This talk follows one small protein, a 90-residue minibinder, as its side chains were swapped against a PAS domain-containing protein from Tepidicaulis. PAS domains are widespread sensing and signalling modules. Everything here is computed, structures and outcomes alike: a model's estimate of the interface sorted the designs, and no binding was measured.

Target sequence: MPTSDKPALSGPFSNRPTSEVTTSSLLELPVARHAPGHPLFGKLYALWLRLEGTPPAWDAFSPQTAGDTMAHIFVFQFEPETGRYLIPLMGSELQRYIGADFSNHYLDEIFPAGNLAGTIMRLEQCRKTGQAFLTQKKMCWAEGQKIVFNSLFLPFAGEESGVTAMVLAAVDFGNPIVPCAYEPAPAYGSSSLSQ

Starting design: MKLKEYLKKFKEQLEKFKKGKPEDFLEVSMEFEKLLDSYQEEAEKAPDTPENKKLIKEIKKVLKEIEKVRFELVDAYREYKKEEYKKKKK

This is the structural model for those sequences.
Amino acid sequence: MPTSDKPALSGPFSNRPTSEVTTSSLLELPVARHAPGHPLFGKLYALWLRLEGTPPAWDAFSPQTAGDTMAHIFVFQFEPETGRYLIPLMGSELQRYIGADFSNHYLDEIFPAGNLAGTIMRLEQCRKTGQAFLTQKKMCWAEGQKIVFNSLFLPFAGEESGVTAMVLAAVDFGNPIVPCAYEPAPAYGSSSLSQ
Amino acid sequence: MKLKEYLKKFKEQLEKFKKGKPEDFLEVSMEFEKLLDSYQEEAEKAPDTPENKKLIKEIKKVLKEIEKVRFELVDAYREYKKEEYKKKKK
């Protein structure tokens, strides 16, 4: 169900045409090397690792134990009858950075066309392998703004043990994990150029 | 690998997407994104010559076409997943 009060998007999830994708790249990083020491991903990865199962059951994951990290996550729920991903949860910091609440929308309803295929590919990789993924994405938006952000994808099983039904995706808009010249993505409305 | 070779490889990737089956979407997309990451590293190092500028511009055109085809394939891949699920329920 879409919300009626979505603001115009800015930042990494802007509604740009597919023709704007050509300068982006996505670097997959070794999870075990980089997640444990990361201020956001370290806690989430440690919690995921301590749960039983490959992947662990969603019902065993405790939002209370995850605490403040929940502000930085999407939850994607795979709907096998439609082949779509629903977003039952979008953390408050993600909402602040993106400037919109995507909760209770399907991914294909709200993600920019230029990002949709790649996002589906990554979610499907996570779902089919049952493995965690860590990425650093460099993007170039219209007006030539070069941004970077980091993401951790953690798969969870639903009713069927060993079958991924949920993907938790934590997004870090802070400094790049691997040094690069691209800048951290600004929060929605915080840039002087966003006026 | 040199920028000329990347142009050739991206043209090959475009053909894989155009001629591929929906069930190949994930594998071909993963191959493409690994190639793209490698290209981006090489493009960032490349000397700023007229030849390299031209090659990068040509590569960008192919990349735009790849993403257009990938976007068009999303619906076909979704239908493939729906049919795969129906078979398992039987």
């Amino acid at each position: 169900m879409p919300t009626s009060d979505k603001p115009a998007l800015s930042g990494p999830f802007s509604n740009r045409p597919t023709s704007e994708v050509t300068t982006s790249s996505l670097l997959e990083l070794p999870v075990a090397r980089h997640a444990p020491g990361h201020p956001l991903f370290g806690k989430l990865y440690a919690l995921w690792l301590r749960l039983e199962g490959t992947p662990p059951a969603w019902d065993a994951f405790s939002p209370q134990t995850a605490g403040d990290t929940m502000a930085h996550i999407f939850v994607f729920q795979f709907e096998p009858e439609t082949g779509r991903y629903l977003i039952p949860l979008m953390g408050s910091e993600l909402q602040r950075y993106i400037g919109a609440d995507f909760s209770n929308h399907y991914l294909d309803e709200i993600f920019p066309a230029g990002n949709l295929a790649g996002t589906i590919m990554r979610l499907e990789q996570c779902r089919k392998t049952g493995q965690a993924f860590l990425t650093q994405k460099k993007m170039c938006w219209a007006e030539g703004q070069k941004i970077v952000f980091n993401s951790l994808f953690l798969p969870f099983a639903g009713e069927e043990s060993g079958v991924t039904a949920m993907v938790l995706a934590a997004v870090d808009f802070g400094n790049p994990i691997v040094p690069c010249a691209y800048e951290p993505a600004p929060a929605y409305g915080s840039s002087s150029l966003s006026q | 690998m040199k920028l000329k070779e990347y142009l050739k490889k991206f043209k090959e990737q475009l053909e894989k997407f155009k001629k591929g089956k929906p069930e190949d979407f994930l594998e071909v997309s993963m191959e493409f994104e690994k190639l793209l990451d490698s290209y981006q590293e090489e493009a960032e190092k490349a000397p700023d010559t007229p030849e390299n500028k031209k090659l990068i511009k040509e590569i960008k055109k192919v990349l735009k076409e790849i993403e257009k085809v990938r976007f068009e394939l999303v619906d076909a891949y979704r239908e493939y997943k729906k049919e795969e699920y129906k078979k398992k329920k039987k």

The starting design laid its second and third helices on the target. Binder Phe25, Leu26, Ser29 and Met30, on helix 2, met a target helix around Ala117, Met121 and Gln125. On helix 3, Phe71 and Val74 covered Ala113, Leu116, Ala117 and Ile120 of the target, while Tyr77 hydrogen-bonded to its Glu124. Charged pairs ringed this greasy center: binder Glu33 with target Arg122, Glu44 with Lys138, Arg78 with Asp108 and Lys81 with Glu124. This was the first parent.

Design 1: E33S + F71L + Y77E

The first design combined E33S on helix 2 with F71L and Y77E on helix 3. It underperformed the parent in silico by a wide margin, so the parent stayed.

Before the swaps, Glu33 touched target Met121 and paired with Arg122, Phe71 covered Ala113 and Leu116, and Tyr77 held Glu124. Afterwards the model could not place the new side chains reliably. Y77E probably hurt, since it set an acid near the target's own acid, Glu124, but the three swaps were never separated.

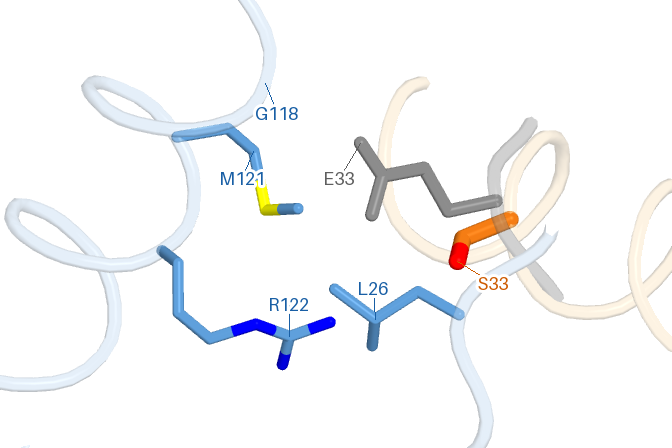
Close-up of E33S, with the variant laid onto the earlier pose; the old side chain is gray, the new one orange, and target residues Leu26, Gly118, Met121 and Arg122 are blue. In every panel, a dashed line is a polar contact in that particular model; some don't hold up in repeat predictions, and the text doesn't count them.

Design 2: D37S + F71E + K81M

Next came D37S on helix 2, with F71E and K81M on helix 3. This set was predicted to be helpful, and it became the new parent.

Ser37 swapped a packing contact with target Leu27 for a hydrogen bond to the backbone of Leu26. Glu71 hydrogen-bonded to the backbone of target residues Gly114 through Ala117, and Met81 kept Lys81's contacts with Phe78, Gly83 and Glu124 but lost its salt bridge. The likeliest gain was at 71, where an acid can hydrogen-bond to exposed backbone and phenylalanine's side chain cannot. Even so, the credit belongs to the set.

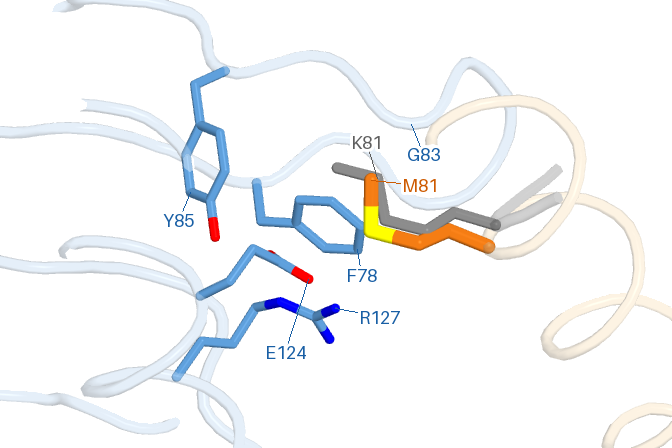
Close-up of K81M, with target residues Phe78, Gly83, Tyr85, Glu124 and Arg127.

Design 3: R70Y

R70Y changed a single helix 3 residue, next door to Glu71. The calculation strongly disfavored it, and the parent was kept.

Both Arg70 and Tyr70 packed against target Ala117, so the direct contact survived. What changed was the neighbor: Glu71 lost its hydrogen bonds to the backbone of Gly114, Asn115 and Leu116. A rigid aromatic ring here may have crowded Glu71 out of place.

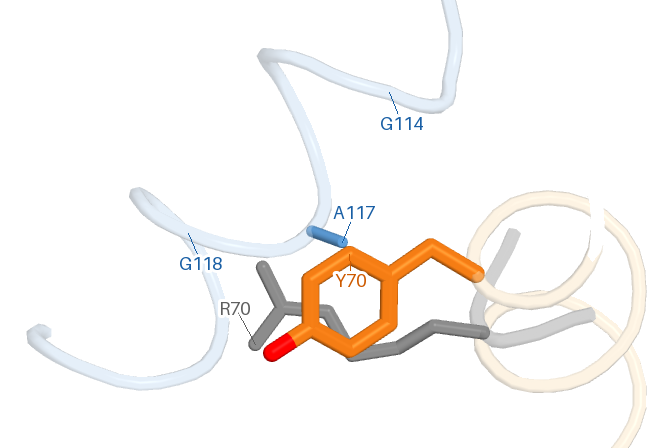
Close-up of R70Y, with target residues Gly114, Ala117 and Gly118.

Design 4: E67Y

E67Y sat one turn earlier on helix 3, at the rim of the interface. It was predicted to be harmless, about level with the parent, and was not carried forward.

Glu67 had only grazed target Gly114, and Tyr67 only grazed Thr23. With so little contact on either side of the swap, a flat result is unsurprising.

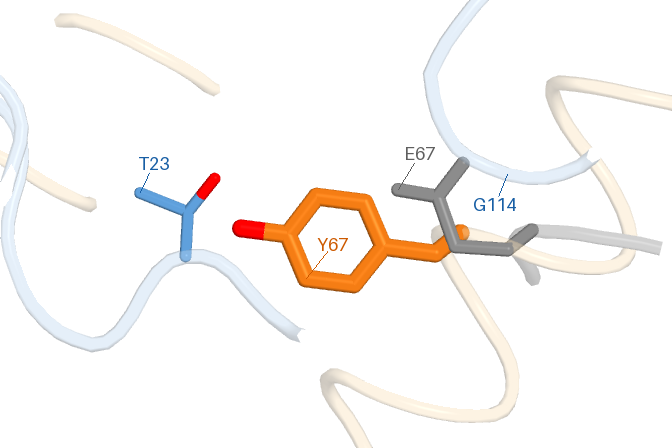
Close-up of E67Y, with target residues Thr23 and Gly114.

Design 5: L26Y + E71Q + Y77V

This design joined L26Y on helix 2 to E71Q and Y77V on helix 3. Predicted affinity fell sharply, and the parent remained.

All three positions had been busy: Leu26 on target Met121 and Glu124, Glu71 on the backbone of 114 to 117, Tyr77 on Glu124. None of the replacements settled into a trustworthy position. Valine cannot make tyrosine's side-chain hydrogen bond, which may be part of the loss, though the swaps cannot be told apart.

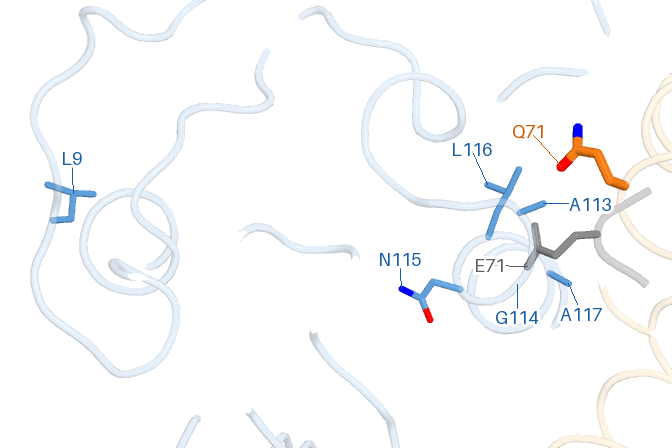
Close-up of E71Q, with target residues Leu9, Ala113, Gly114, Asn115, Leu116 and Ala117.

Design 6: V74E

V74E was a lone swap in the middle of helix 3. It was predicted to be very harmful, and the parent held.

Val74 had rested on target Leu116 and Ala117, a greasy pair. The model found no dependable place for Glu74, plausibly because burying a charge against such residues is costly. Here the blame is clean, as nothing else changed.

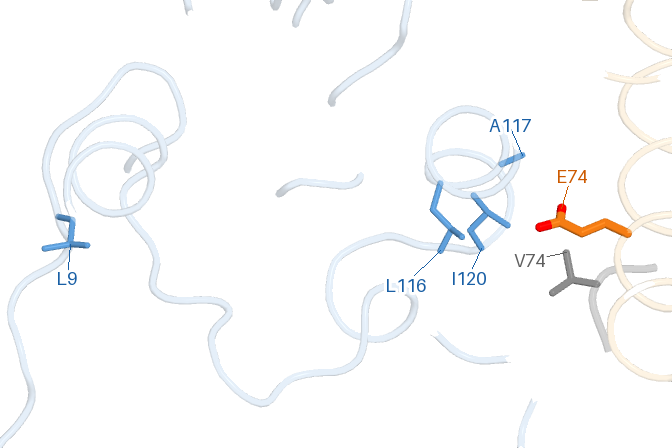
Close-up of V74E, with target residues Leu9, Leu116, Ala117 and Ile120.

Design 7: E33R + L36R + D75N

Two arginines entered helix 2 through E33R and L36R, with D75N on helix 3. The design fell far below the parent in silico and was dropped.

Glu33 had paired with target Arg122, Leu36 had lightly touched Ser24, and Asp75 had no lasting contact. The new side chains could not be placed with confidence. Arginine at 33 would put like charge near Arg122, a probable contributor within an unseparated set.

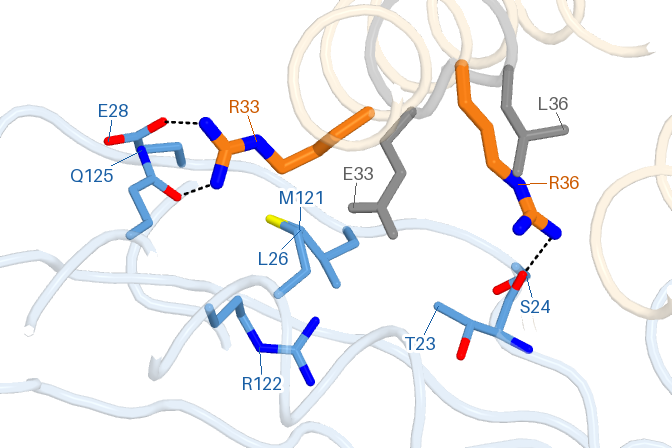
Close-up of E33R and L36R, with target residues Thr23, Ser24, Leu26, Glu28, Met121, Arg122 and Gln125.

Design 8: E41K

E41K reversed a charge on helix 2, at the edge of the interface. The calculation called it neutral, and the parent was unchanged.

Glu41 had only skimmed target Leu27, and Lys41 touched nothing steadily. Elsewhere, Ser37 and Glu71 each lost a backbone hydrogen bond while Gln40 gained one to Leu26. Those shifts may roughly have cancelled.

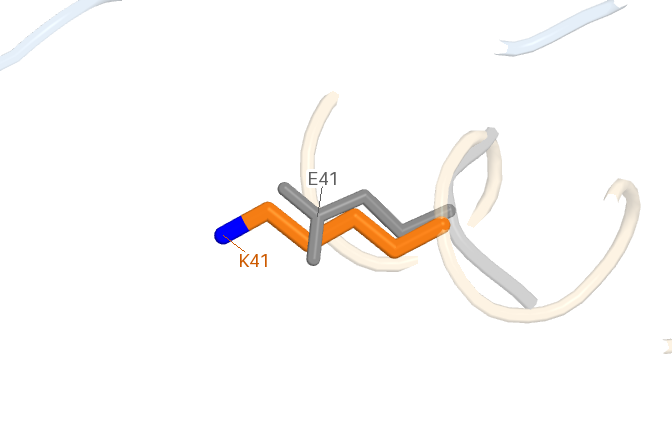
Close-up of E41K, with the old binder laid onto the new pose; no target residue is close enough to be drawn.

Design 9: E44A + V74I + K82N

E44A on helix 2 was joined by V74I and K82N on helix 3. This set was disfavored by the calculation, less severely than the worst designs, and the parent stayed.

Glu44's salt bridge with target Lys138 disappeared, and Ala44 leaned on Tyr182 instead. Ile74 moved to Ala113, and Asn82 lost Lys82's contact with Thr82. Losing the salt bridge is one plausible cost, but the whole binder had shifted, so no single swap can be blamed.

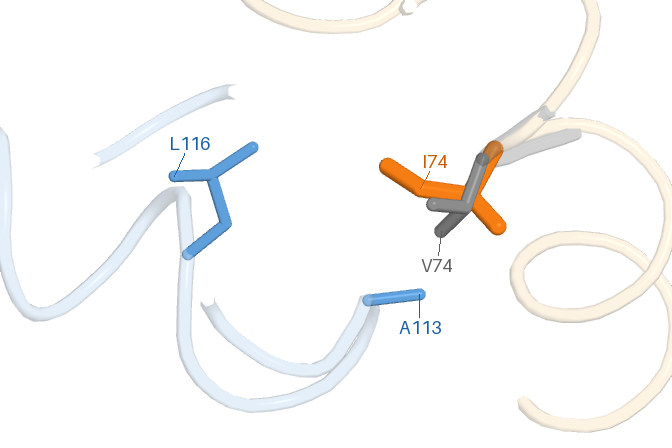
Close-up of V74I, with the old binder laid onto the new pose and target residues Ala113 and Leu116.

Design 10: E72M

E72M lay on helix 3, beside Glu71 but directed away from the main contacts. Its predicted effect was nil, and the parent carried on.

Neither Glu72 nor Met72 held a steady contact with the target, which fits the flat result.

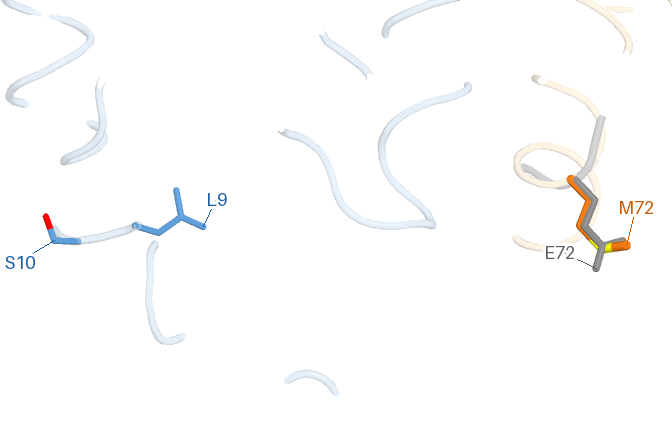
Close-up of E72M, with target residues Leu9 and Ser10.

Design 11: E33W + E71V + Y85I

This time E33W on helix 2 came with E71V and Y85I on helix 3. The set was predicted to be badly harmful, and the parent survived again.

Glu33 gave up its partner Arg122, Glu71 its backbone hydrogen bonds, and Tyr85 its packing on target Pro80 and Glu81. No replacement was confidently placed. Valine's side chain cannot hydrogen-bond, so E71V is a reasonable suspect, though not a proven one.

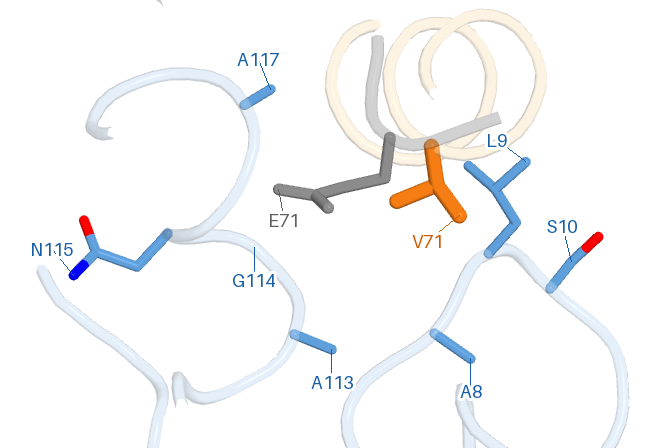
Close-up of E71V, with the variant laid onto the earlier pose and target residues Ala8, Leu9, Ser10, Ala113, Gly114, Asn115 and Ala117.

Design 12: M30R + R70K + Y85W

M30R on helix 2 was combined with R70K and Y85W on helix 3. Predicted affinity dropped plainly, and the parent was retained.

Arg30 gained a salt bridge with target Glu28 but lost Met30's packing on Met121. Lys70 and Trp85 kept their predecessors' contacts. The lost greasy contact at 30 may have outweighed the new charge pair.

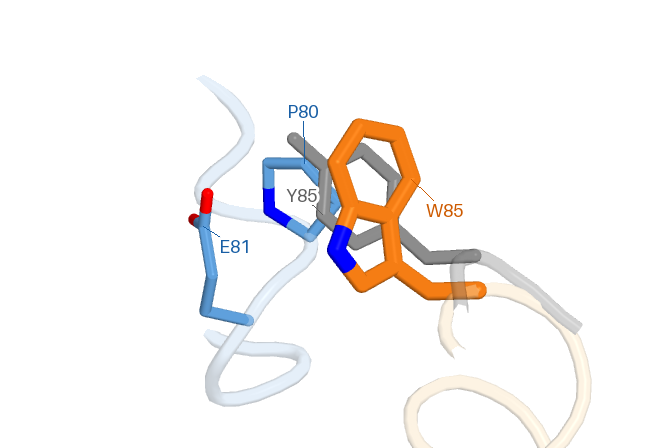
Close-up of Y85W, with target residues Pro80 and Glu81.

Design 13: Q40E + E67Y + R78I

Q40E on helix 2 joined R78I and a returning E67Y on helix 3. The trio outperformed the parent in silico and replaced it.

Glu40 hydrogen-bonded to target Ser25 and formed a salt bridge with Lys138. Tyr67 now hydrogen-bonded to Ser24, and Ile78 kept Arg78's packing on Gly83 and Asp108 while giving up its salt bridge. The new pairing of acid 40 with a lysine probably helped. E67Y had been neutral alone, so its share is unclear.

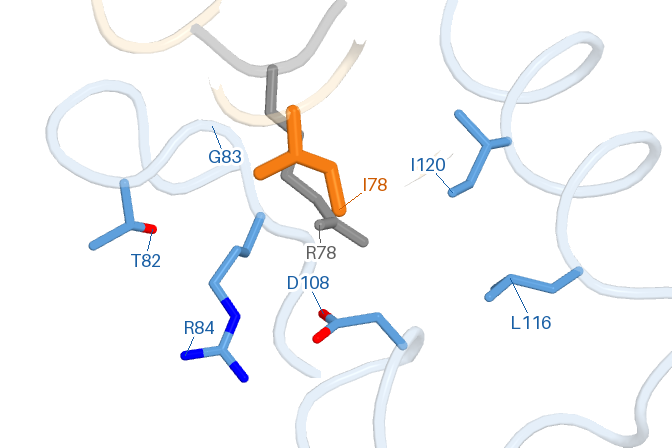
Close-up of R78I, with target residues Thr82, Gly83, Arg84, Asp108, Leu116 and Ile120.

Design 14: E33N

E33N returned to helix 2 with a single swap. It was favored by the calculation and became the parent.

In this parent, Glu33 had already lost its salt bridge with Arg122 and only packed on Met121. Asn33 packed on target Leu26 instead, and binder Leu36 shifted onto Leu26 too. Other contacts were lost, so the tally does not fully explain the gain; a neutral side chain may simply suit this spot better than an unpaired acid.

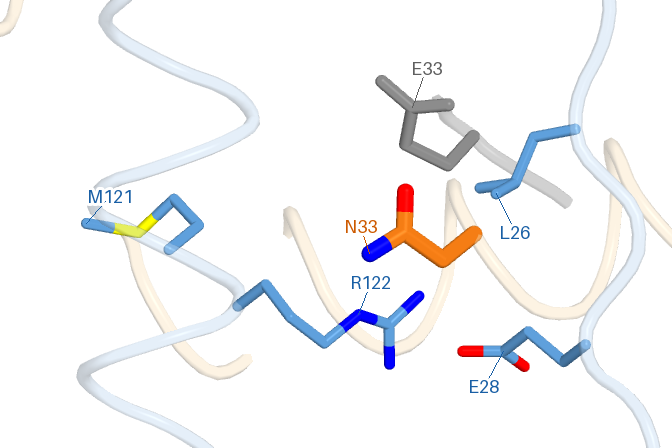
Close-up of E33N, with target residues Leu26, Glu28, Met121 and Arg122.

Design 15: K34Q + L36G + Y77L

K34Q and L36G changed helix 2, and Y77L changed helix 3. The result was strongly disfavored, and the parent stood.

Gly36 lost Leu36's packing on target Leu26. Leu77 still covered Ile120 and Met121 but lost the hydrogen bond to Glu124, while position 34 had mattered little. Glycine also loosens helices, a likely share of the damage.

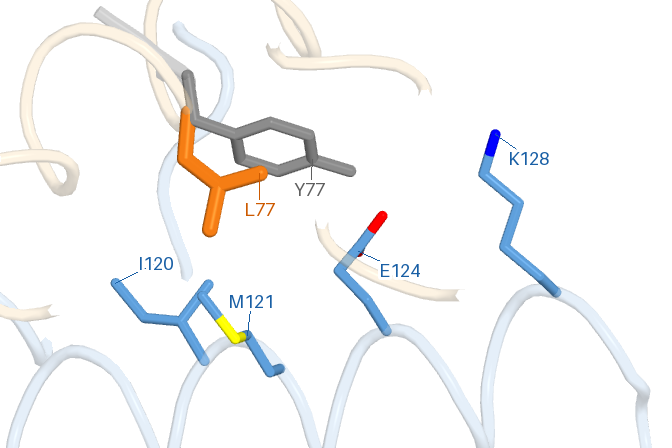
Close-up of Y77L, with target residues Ile120, Met121, Glu124 and Lys128.

What this target wants

The best design was therefore the parent left by E33N, carrying D37S, F71E, K81M, Q40E, E67Y, R78I and E33N. It was predicted to be far better than the start.

Final design: MKLKEYLKKFKEQLEKFKKGKPEDFLEVSMEFNKLLSSYEEEAEKAPDTPENKKLIKEIKKVLKEIYKVREELVDAYIEYMKEEYKKKKK

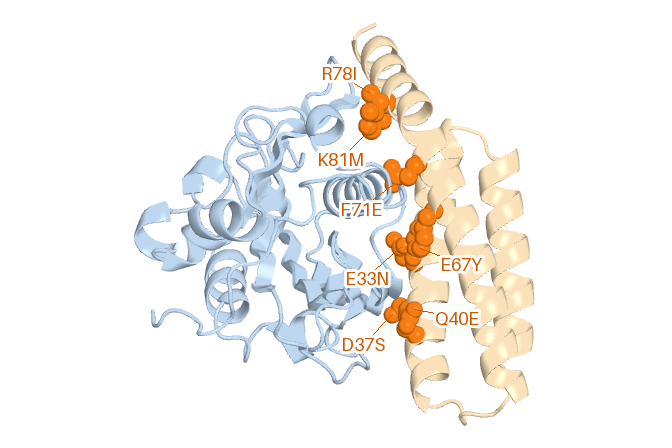
The whole final complex, target pale blue and binder pale orange, with the side chains that differ from the start as orange spheres.

The predictions favor a greasy core flanked by a few well-matched polar groups. Position 74 needs a small greasy side chain on Leu116 and Ala117; glutamate alone ruined it. Leucine at 26 and 36 and methionine at 30 suit the target's Leu26, Met121 and Gln125, and every set that replaced them lost.

Position 71 favors glutamate, which reaches the backbone from Asn115 to Ala117; leucine, glutamine and valine appeared only in losing sets. Tyrosine at 77 packs and hydrogen-bonds to Glu124, and all three sets that replaced it fell far behind. Keep arginine at 70, where tyrosine alone was very harmful. Asparagine at 33 helped by itself, whereas serine, arginine and tryptophan sat in failing sets.

Methionine at 81, isoleucine at 78 and glutamate at 40 came in winning groups, so their separate worth is unknown. Positions 41 and 72 tolerated the one swap each received. Above all, avoid charge against the Leu116 and Ala117 surface, and be wary of bulk beside Glu71.